# Editing a minibinder against a Capnocytophaga immunity protein

The target is an immunity protein 30 domain-containing protein from Capnocytophaga, or possibly one domain of it.

Target sequence: MNIEIDYKALITRCENLDYSDTEEIFDYALDVLYKFSPELCIIVMVNAIIKADRCLDETLPELAAIITSYDGNISSYDYIKQKLAENATNPNFYHKDVLEKLLRYLESKYEKMKVNLKNH

Starting binder sequence: SEELAEENEERVKLVYKVILKTLKDKFKEKVEANKGSSKQAIISIFDEFFDQMQEASRQKDELLANLGSEDIEEAIEAFYKQFVQ

Backbone model:
């Protein structure tokens, strides 16, 4: 198949675009979703980490930042725990350590809450 | 030649930028068209967008790793057509 690309038109089109790269476009999409629901954004981001098979330079730092900023709730903890269990033997889950770190952070947070309540 | 490889590298990067903008525009259109839709519909829109971005990135990297291929110009055109048309 011989499809000829008009590179002059592409250059002109790019010069008229807002400056964007993959990271900026992905951040935009996450910001739109976060404004709908932080919980929904976390669900989508966790799903993306599980599916990612290679270079995921744009997703992992943003997910860590969003979950940390959202101050994790019980539904986020339960969802991450469920997904780790469901994917325990998944050979295509290359970024398991990211979700494990986030789960340990949330477990530590909830354990401190339990201790404080128990001691009152 | 190094000059041809550099030219094709710039062509891959240019095509990739156009593809990313196309994916962004399609995502915006789908979100706007689905205001008020269920949570599952919104998740599906983002999941599709993520899958397309990841595939575009994978193909861009494959092209950049094979700039010396005899078929590189055809491969760049196929990459463009897959996402822009």
């Amino acid at each position: 198949m011989n499809i000829e690309i008009d590179y002059k038109a592409l250059i002109t089109r790019c010069e008229n675009l807002d400056y964007s790269d993959t990271e900026e476009i992905f951040d935009y999409a996450l910001d739109v979703l976060y404004k709908f629901s932080p919980e929904l954004c976390i669900i989508v981001m966790v799903n993306a980490i599980i599916k990612a098979d290679r270079c995921l330079d744009e997703t992992l730092p943003e997910l860590a930042a969003i979950i940390t900023s959202y101050d994790g709730n019980i539904s986020s903890y339960d969802y991450i725990k469920q997904k780790l269990a469901e994917n325990a033997t998944n050979p295509n889950f290359y970024h398991k350590d990211v979700l494990e770190k986030l789960l340990r952070y949330l477990e530590s947070k909830y354990e401190k809450m339990k201790v404080n309540l128990k001691n009152h | 030649s190094e000059e041809l490889a550099e030219e094709n590298e710039e062509r891959v990067k240019l095509v990739y930028k156009v593809i990313l903008k196309t994916l962004k525009d399609k995502f915006k259109e789908k979100v706007e068209a689905n205001k008020g839709s269920s949570k599952q519909a919104i998740i599906s829109i983002f999941d599709e967008f993520f899958d397309q971005m990841q595939e575009a990135s994978r193909q861009k990297d494959e092209l950049l790793a094979n700039l010396g291929s005899e078929d590189i110009e055809e491969a760049i055109e196929a990459f463009y057509k897959q996402f822009v048309q």

The site is largely helical and nonpolar. The binder's first helix runs past target Tyr7, Leu10, Cys14, Ile25 and Tyr28. Its second covers target Phe26, Leu30, Leu33 and Val44, and its third meets target Ile3 and Ile5.

All structures here are computer models, and effects on binding are predicted from them rather than measured. Each design edits the current lead, the best binder so far, beginning with the starting sequence. Edited residues always belong to the binder.

## Design 1

Val18 touches target Leu10, Met53 rests on target Thr22, Ile25 and Phe26, and Tyr80 covers target Ile5 and Leu10. What do Val18→Ile, Met53→Gly and Tyr80→Val do together?

Predicted affinity is lower, and no reliable binding arrangement emerges. Glycine and valine probably leave nonpolar surface uncovered, and glycine may also loosen the second helix.

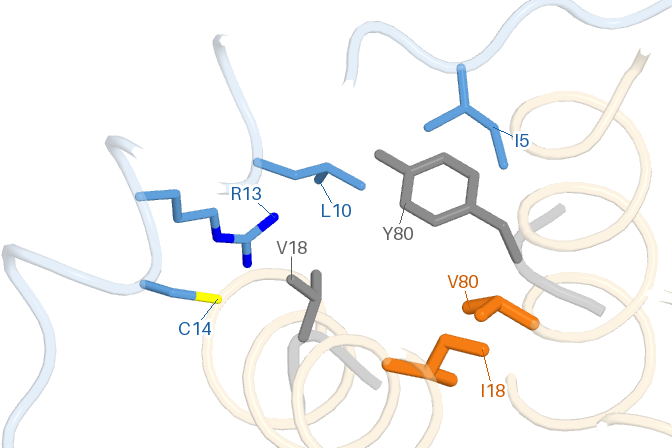
Val18→Ile and Tyr80→Val on the earlier pose, with old side chains gray, new ones orange, and target Ile5, Leu10, Arg13 and Cys14 blue. Each close-up shows one of several predicted models, with close polar atoms joined by dashes; the discussion ignores those that don't recur across predictions.

## Design 2

Phe50 sits among target Phe26, Ala48, Lys51, Ala52 and Leu56, while Lys81 touches target Ile3. How do Phe50→Pro and Lys81→Gln fare?

They lower predicted affinity and leave the binder's placement uncertain. Proline is the likelier cause, since it removes a well-surrounded ring and interrupts helical hydrogen bonding.

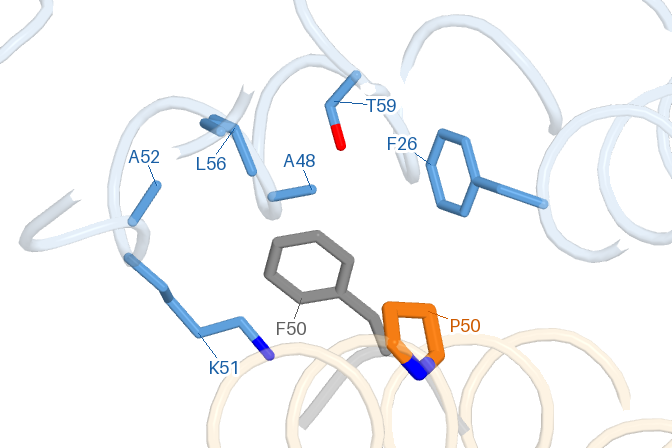
Phe50→Pro on the earlier pose, near target Phe26, Ala48 and Leu56.

## Design 3

What follows from Leu20→Val and Ile42→Arg, given that Leu20 lies against target Asp21 and Ile25, and Ile42 against target Leu40?

Predicted affinity is lower, with no dependable model of the complex. Valine may fall short of target Ile25, and arginine brings charge to a nonpolar contact.

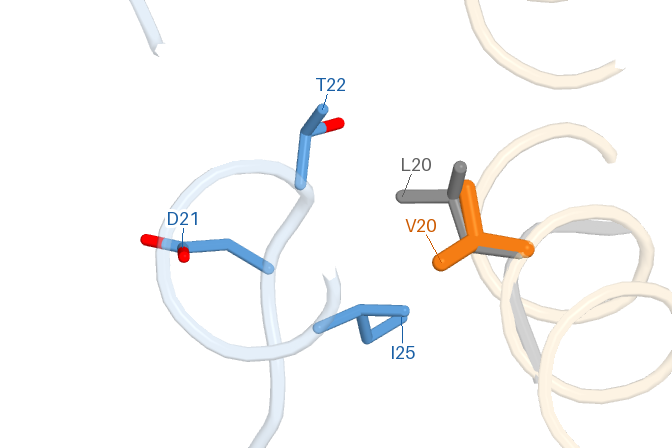
Leu20→Val on the earlier pose, near target Asp21, Thr22 and Ile25.

## Design 4

Lys21 meets target Leu17, Met53 meets target Thr22, Ile25 and Phe26, and Gln54 meets target Ala52. What happens with Lys21→Ile, Met53→Asn and Gln54→Tyr?

The result is lower predicted affinity and an unresolved interface. Short, polar asparagine plausibly suits target Ile25 and Phe26 less than methionine does, though no edit is tested alone.

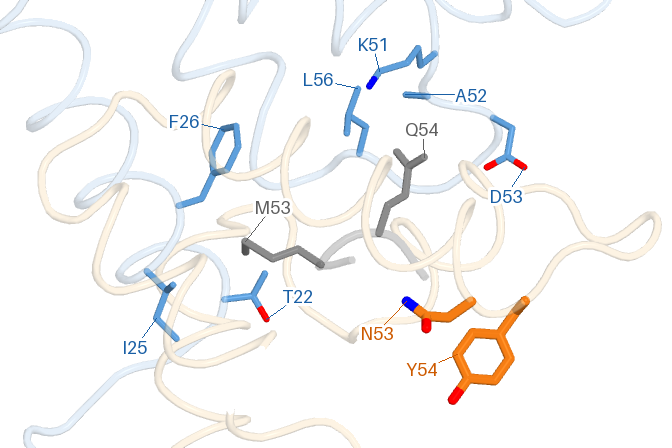
Gln54→Tyr and Met53→Asn on the earlier pose, near target Ile25, Phe26 and Ala52.

## Design 5

Leu14 nestles against target Leu10, Ile11 and Cys14, Gln54 against target Ala52, and Glu77 against target Ile5. How do Leu14→Phe, Gln54→Asn and Glu77→Asn compare?

Predicted affinity is about the same, and the starting binder remains the current lead. The variant sits differently: Phe14 and Asn77 have no lasting partners, and Asn54 grazes target Arg13, Asn16 and Leu17. These contacts do not explain the tie.

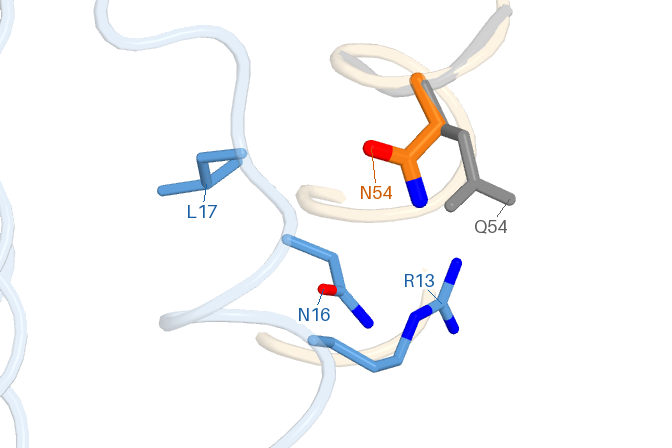
Gln54→Asn near target Arg13, Asn16 and Leu17, with the old binder overlaid on the new pose.

## Design 6

Binder Lys28 leans on target Tyr28, and binder Ile43 on target Leu40 and Val44. What is the effect of Lys28→Glu and Ile43→Val?

Predicted affinity is much higher, and both edits enter the current lead. Glu28 still lies against target Tyr28 and adds a hydrogen bond to it, while Val43 keeps both nonpolar partners. A carboxylate is a good acceptor for a tyrosine hydroxyl, which may explain the gain, although valine's share cannot be separated.

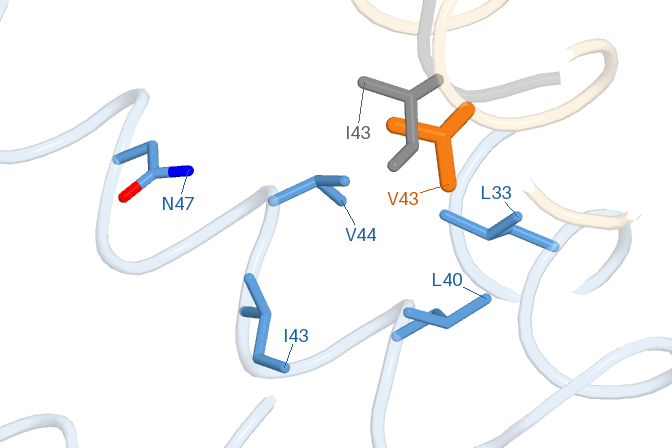
Ile43→Val beside target Leu40, Ile43 and Val44.

## Design 7

Leu14 now contacts target Ile11 and Cys14. Val31 brushes target Val32 and Phe36, and Ile76 brushes target Ile5 and Tyr7. What comes of Leu14→Trp, Val31→Phe and Ile76→Met?

Predicted affinity is much lower, and the binder cannot be placed reliably. The two new rings may be too bulky for the first helix to keep its seat.

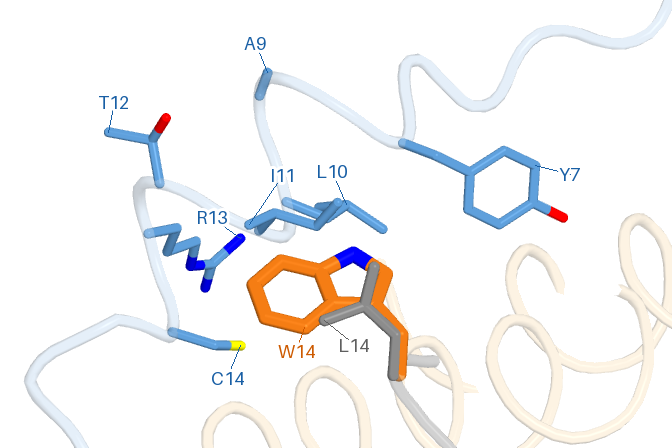
Leu14→Trp on the earlier pose, near target Leu10, Ile11 and Cys14.

## Design 8

Tyr16 hydrogen-bonds to target Thr22, Lys17 touches target Cys14, and Phe27 covers target Ala29 and Val32. Where do Tyr16→Gly, Lys17→Val and Phe27→Met leave the binder?

It has much lower predicted affinity and no clear docking position. Losing a hydrogen-bonding side chain and two rings probably matters, as may the weaker helix preference of glycine and valine.

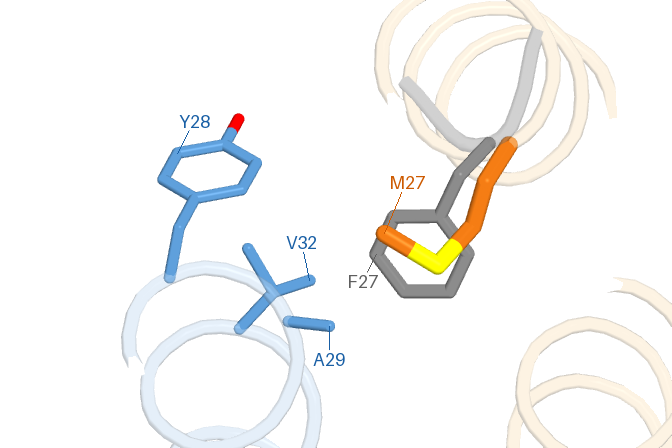
Phe27→Met on the earlier pose, near target Tyr28, Ala29 and Val32.

## Design 9

Ile42 touches target Phe36, Phe46 sits among target Ala29, Leu30, Leu33 and Val44, and Glu73 has no regular partner. What do Ile42→Leu, Phe46→Tyr and Glu73→Leu bring?

They make predicted affinity much lower, with no trustworthy contacts to inspect. Tyrosine would push a hydroxyl into a nonpolar pocket, likely shedding water without a compensating hydrogen bond.

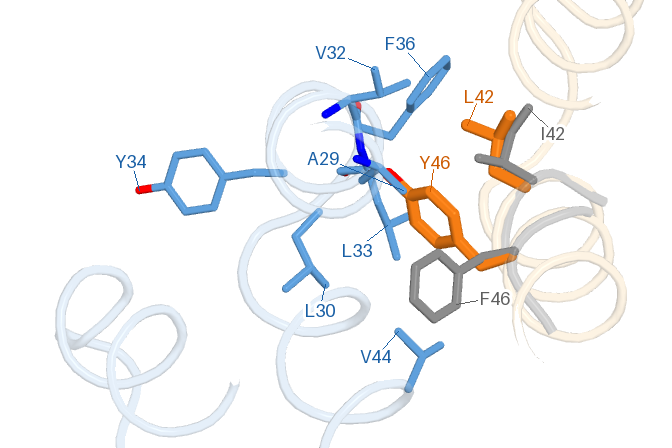
Phe46→Tyr and Ile42→Leu on the earlier pose, near target Leu30, Leu33 and Phe36.

## Design 10

Leu14 rests on target Ile11 and Cys14, Lys21 rests on target Leu17 and Tyr19, and Asp47 skims target Val44 and Lys51. How do Leu14→Tyr, Lys21→Phe and Asp47→Trp perform?

Much lower predicted affinity follows, and the complex is poorly defined. Three added rings may crowd the target across both binder helices.

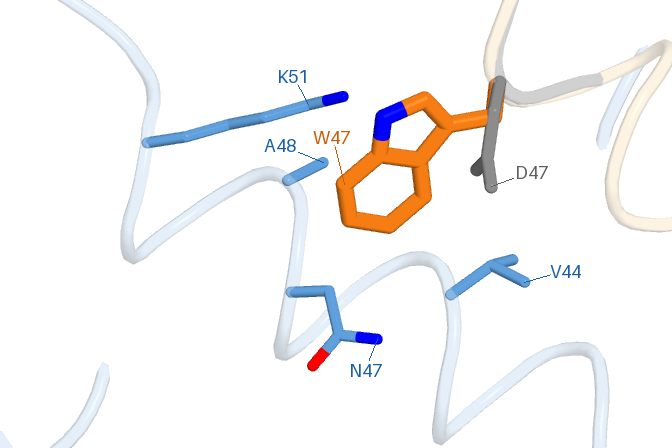
Asp47→Trp on the earlier pose, near target Val44, Asn47 and Lys51.

## Design 11

With Leu14 against target Ile11 and Cys14, and Leu20 against target Asp21 and Ile25, what do Leu14→Trp and Leu20→Gln change?

Predicted affinity is much lower, and no convincing pose appears. Tryptophan may crowd its neighbours, as suspected in Design 7, while glutamine's amide is probably a poor partner for target Ile25.

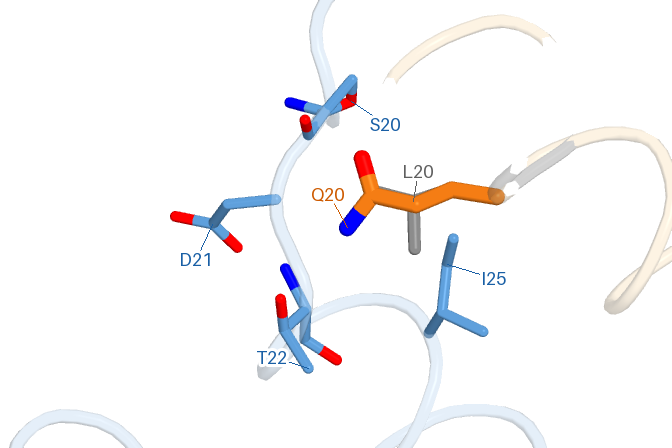
Leu20→Gln on the earlier pose, near target Asp21, Thr22 and Ile25.

## Design 12

Val31 lightly touches target Val32 and Phe36, as Ile76 does target Ile5 and Tyr7. Phe46 fills the pocket of target Ala29, Leu30, Leu33 and Val44. What results from Val31→Ala, Phe46→Leu and Ile76→Val?

Predicted affinity ends up much lower, and the binder shifts. Ala31 meets target Lys35 and Phe36, Leu46 moves to target Leu10 and Phe36, and Val76 has no consistent contact. Leucine may be too small to anchor the helix in the original pocket.

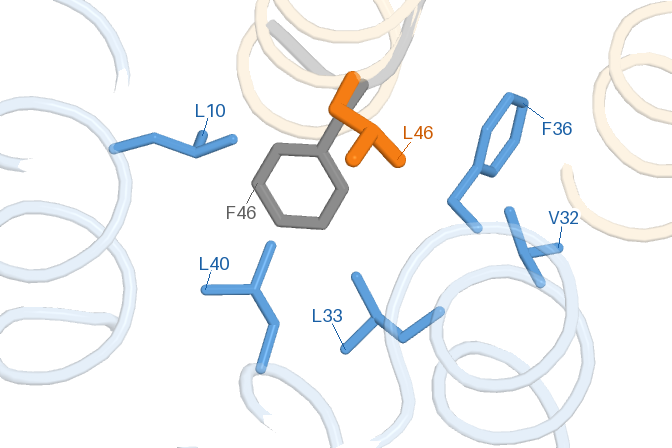
Phe46→Leu near target Leu10, Leu33 and Phe36, with the old binder overlaid on the new pose.

## Design 13

Lys17 contacts target Cys14, Ile76 grazes target Ile5 and Tyr7, and Lys81 forms a salt bridge with target Glu4. How does the binder respond to Lys17→Ser, Ile76→Asn and Lys81→Tyr?

Its predicted affinity is much lower. It docks differently, with none of the new residues holding on to the target. Losing the charge pair and some nonpolar reach is a plausible cause.

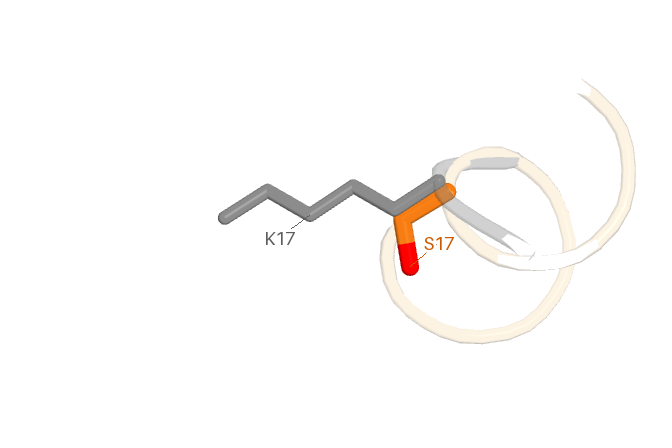
Lys17→Ser, with the old binder overlaid on the new pose and no target residue near enough to draw.

## Design 14

Glu28 hydrogen-bonds to target Tyr28, Phe46 contacts target Ala29, Leu30, Leu33 and Val44, and Ser57 skims target Cys55 and Leu56. What happens after Glu28→Lys, Phe46→Tyr and Ser57→Val?

This combination has much lower predicted affinity and no settled placement. It probably gives up the hydrogen bond from Design 6 while burying a hydroxyl, so it says little about valine at 57.

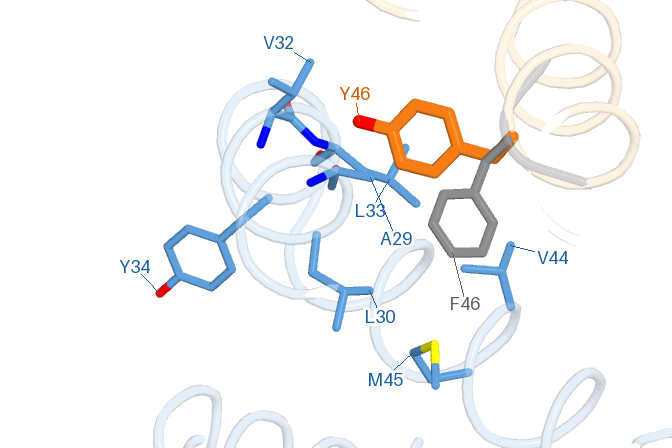
Phe46→Tyr on the earlier pose, near target Leu30, Leu33 and Val44.

## Design 15

Val18 touches target Leu10 and Arg13, whereas Leu23 in the first helix and Leu67 in a loop have no stable target partners. What do Val18→Ala, Leu23→Phe and Leu67→Ala do?

Predicted affinity is higher, so all three join the current lead. Ala18 keeps target Leu10, Phe23 just reaches target Thr22, and Ala67 remains without a partner. Binder Tyr16 gains packing against target Asp21 and Thr22 and a hydrogen bond to the former, though other contacts with target Cys14, Leu30 and Leu56 are lost. Small, helix-favoring alanine may help the first helix settle, but these mixed changes offer no clear explanation.

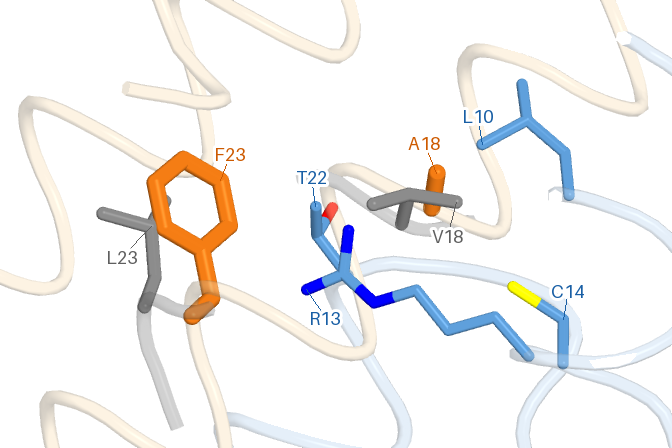
Val18→Ala and Leu23→Phe beside target Leu10, Arg13 and Thr22.

## Design 16

Phe27 lies on target Tyr28 and Ala29, Phe49 lies on target Ile25 and Ala29, and Lys60 brushes target Asp21. How do Phe27→Tyr, Phe49→Met and Lys60→Thr turn out?

Predicted affinity is much lower, and the binding geometry is uncertain. The two phenylalanines flank target Ala29, where an added hydroxyl or a flexible chain may fit less snugly.

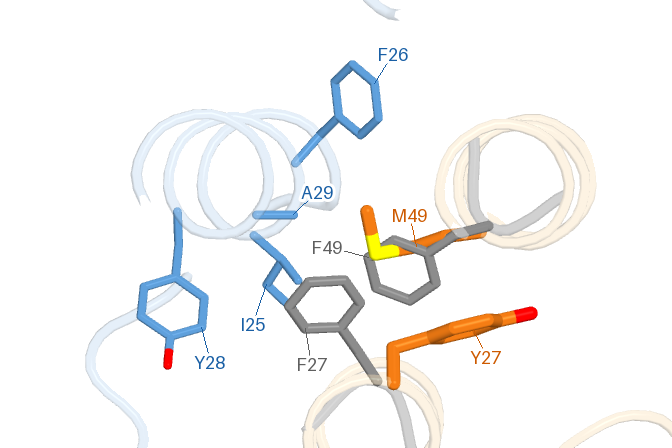
Phe49→Met and Phe27→Tyr on the earlier pose, near target Ile25, Tyr28 and Ala29.

## Design 17

Tyr16 hydrogen-bonds to target Asp21 and the backbone of target Thr22. Lys21 contacts target Arg13 and Leu17, and Lys60 grazes target Asp21. What follows Tyr16→Val, Lys21→Glu and Lys60→Gln?

The edits yield much lower predicted affinity, without a credible pose. Valine cannot make tyrosine's hydrogen bonds, and a more negative binder may suit this acidic target poorly.

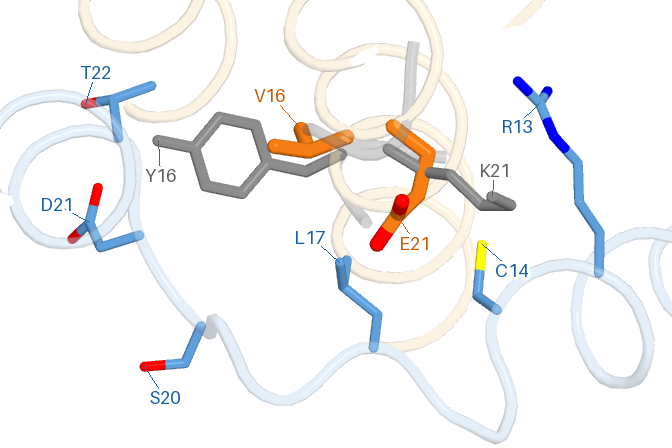
Tyr16→Val and Lys21→Glu on the earlier pose, near target Leu17, Asp21 and Thr22.

## Design 18

Arg11 rests on target Tyr7, Asp61 forms a salt bridge with target Arg54, and Tyr80 covers target Ile5 and Leu10. What is the effect of Arg11→Gln, Asp61→Glu and Tyr80→Phe?

Predicted affinity is much lower. In the altered pose, Gln11 and Phe80 lack steady partners, and Glu61 sits near target Asp18, where like charges may repel. The contacts do not reveal which edit causes the move.

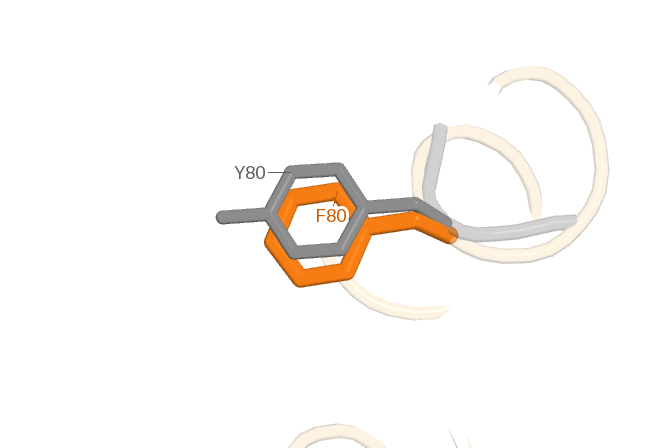
Tyr80→Phe, with the old binder overlaid on the new pose and no target residue near enough to draw.

## Design 19

Lys21 touches target Arg13 and Leu17, Ser57 hydrogen-bonds to target Arg54, and Ile76 skims target Ile5 and Tyr7. How do Lys21→Ile, Ser57→Ile and Ile76→Met fare?

They give higher predicted affinity and pass into the current lead. Ile21 lies against target Cys14 and Leu17, Ile57 against target Thr22 and Cys55, and Met76 against target Ile5. Binder Leu14, Phe27 and Phe46 pick up target Cys14, Leu33 and Leu30, respectively.

Broader nonpolar contact probably outweighs the lost hydrogen bonds from Ser57 and from binder Tyr16 to target Asp21. Ile21 and Met76 also appear in Designs 4 and 7, respectively, so an edit in a losing combination need not be harmful itself.

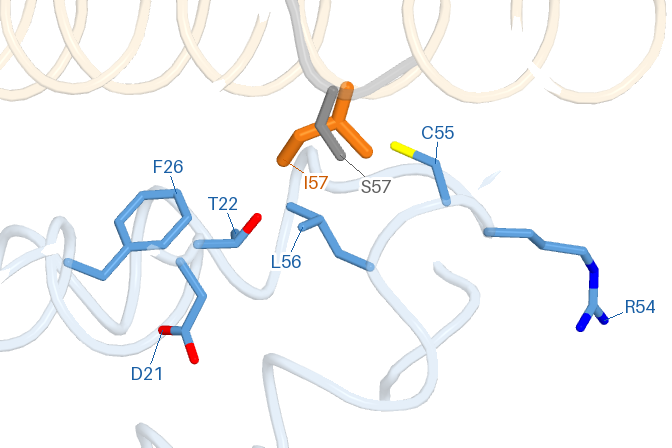
Ser57→Ile beside target Thr22, Arg54 and Cys55.

## What this target wants from a binder

Design 19 is the best overall, with much higher predicted affinity than the start and a confidently modelled interface. It carries Val18→Ala, Lys21→Ile, Leu23→Phe, Lys28→Glu, Ile43→Val, Ser57→Ile, Leu67→Ala and Ile76→Met.

Final binder sequence: SEELAEENEERVKLVYKAILITFKDKFEEKVEANKGSSKQAIVSIFDEFFDQMQEAIRQKDELLANAGSEDIEEAMEAFYKQFVQ

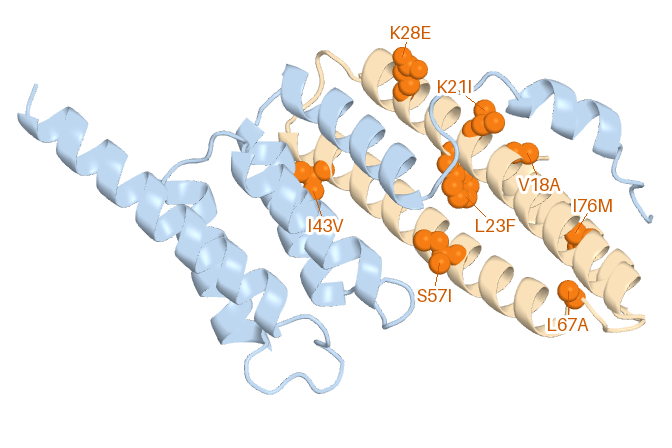
The final complex, with the target pale blue, the binder pale orange and side chains that differ from the start as orange spheres.

The predictions favor a nonpolar core: binder Phe27, Phe46, Phe49, Phe50 and Met53 over target Ile25, Phe26, Ala29, Leu30, Leu33 and Val44. Around it they favor aliphatic side chains at binder positions 14, 20, 21, 42, 43 and 57, a small residue at 18, and binder Met76 and Tyr80 against target Ile5.

The favored polar residues have specific partners. Binder Tyr16 and Glu28 hydrogen-bond to target Thr22 and Tyr28, and binder Asp51 and Arg58 form salt bridges with target Lys51 and Asp53.

Because the edits come in groups, rules for single positions remain inferences. On that footing, the predictions disfavor proline or glycine in the binder's contact helices, hydroxyls on its core rings, smaller core side chains, tryptophan at 14, and polar replacements at 20, 42 or 53.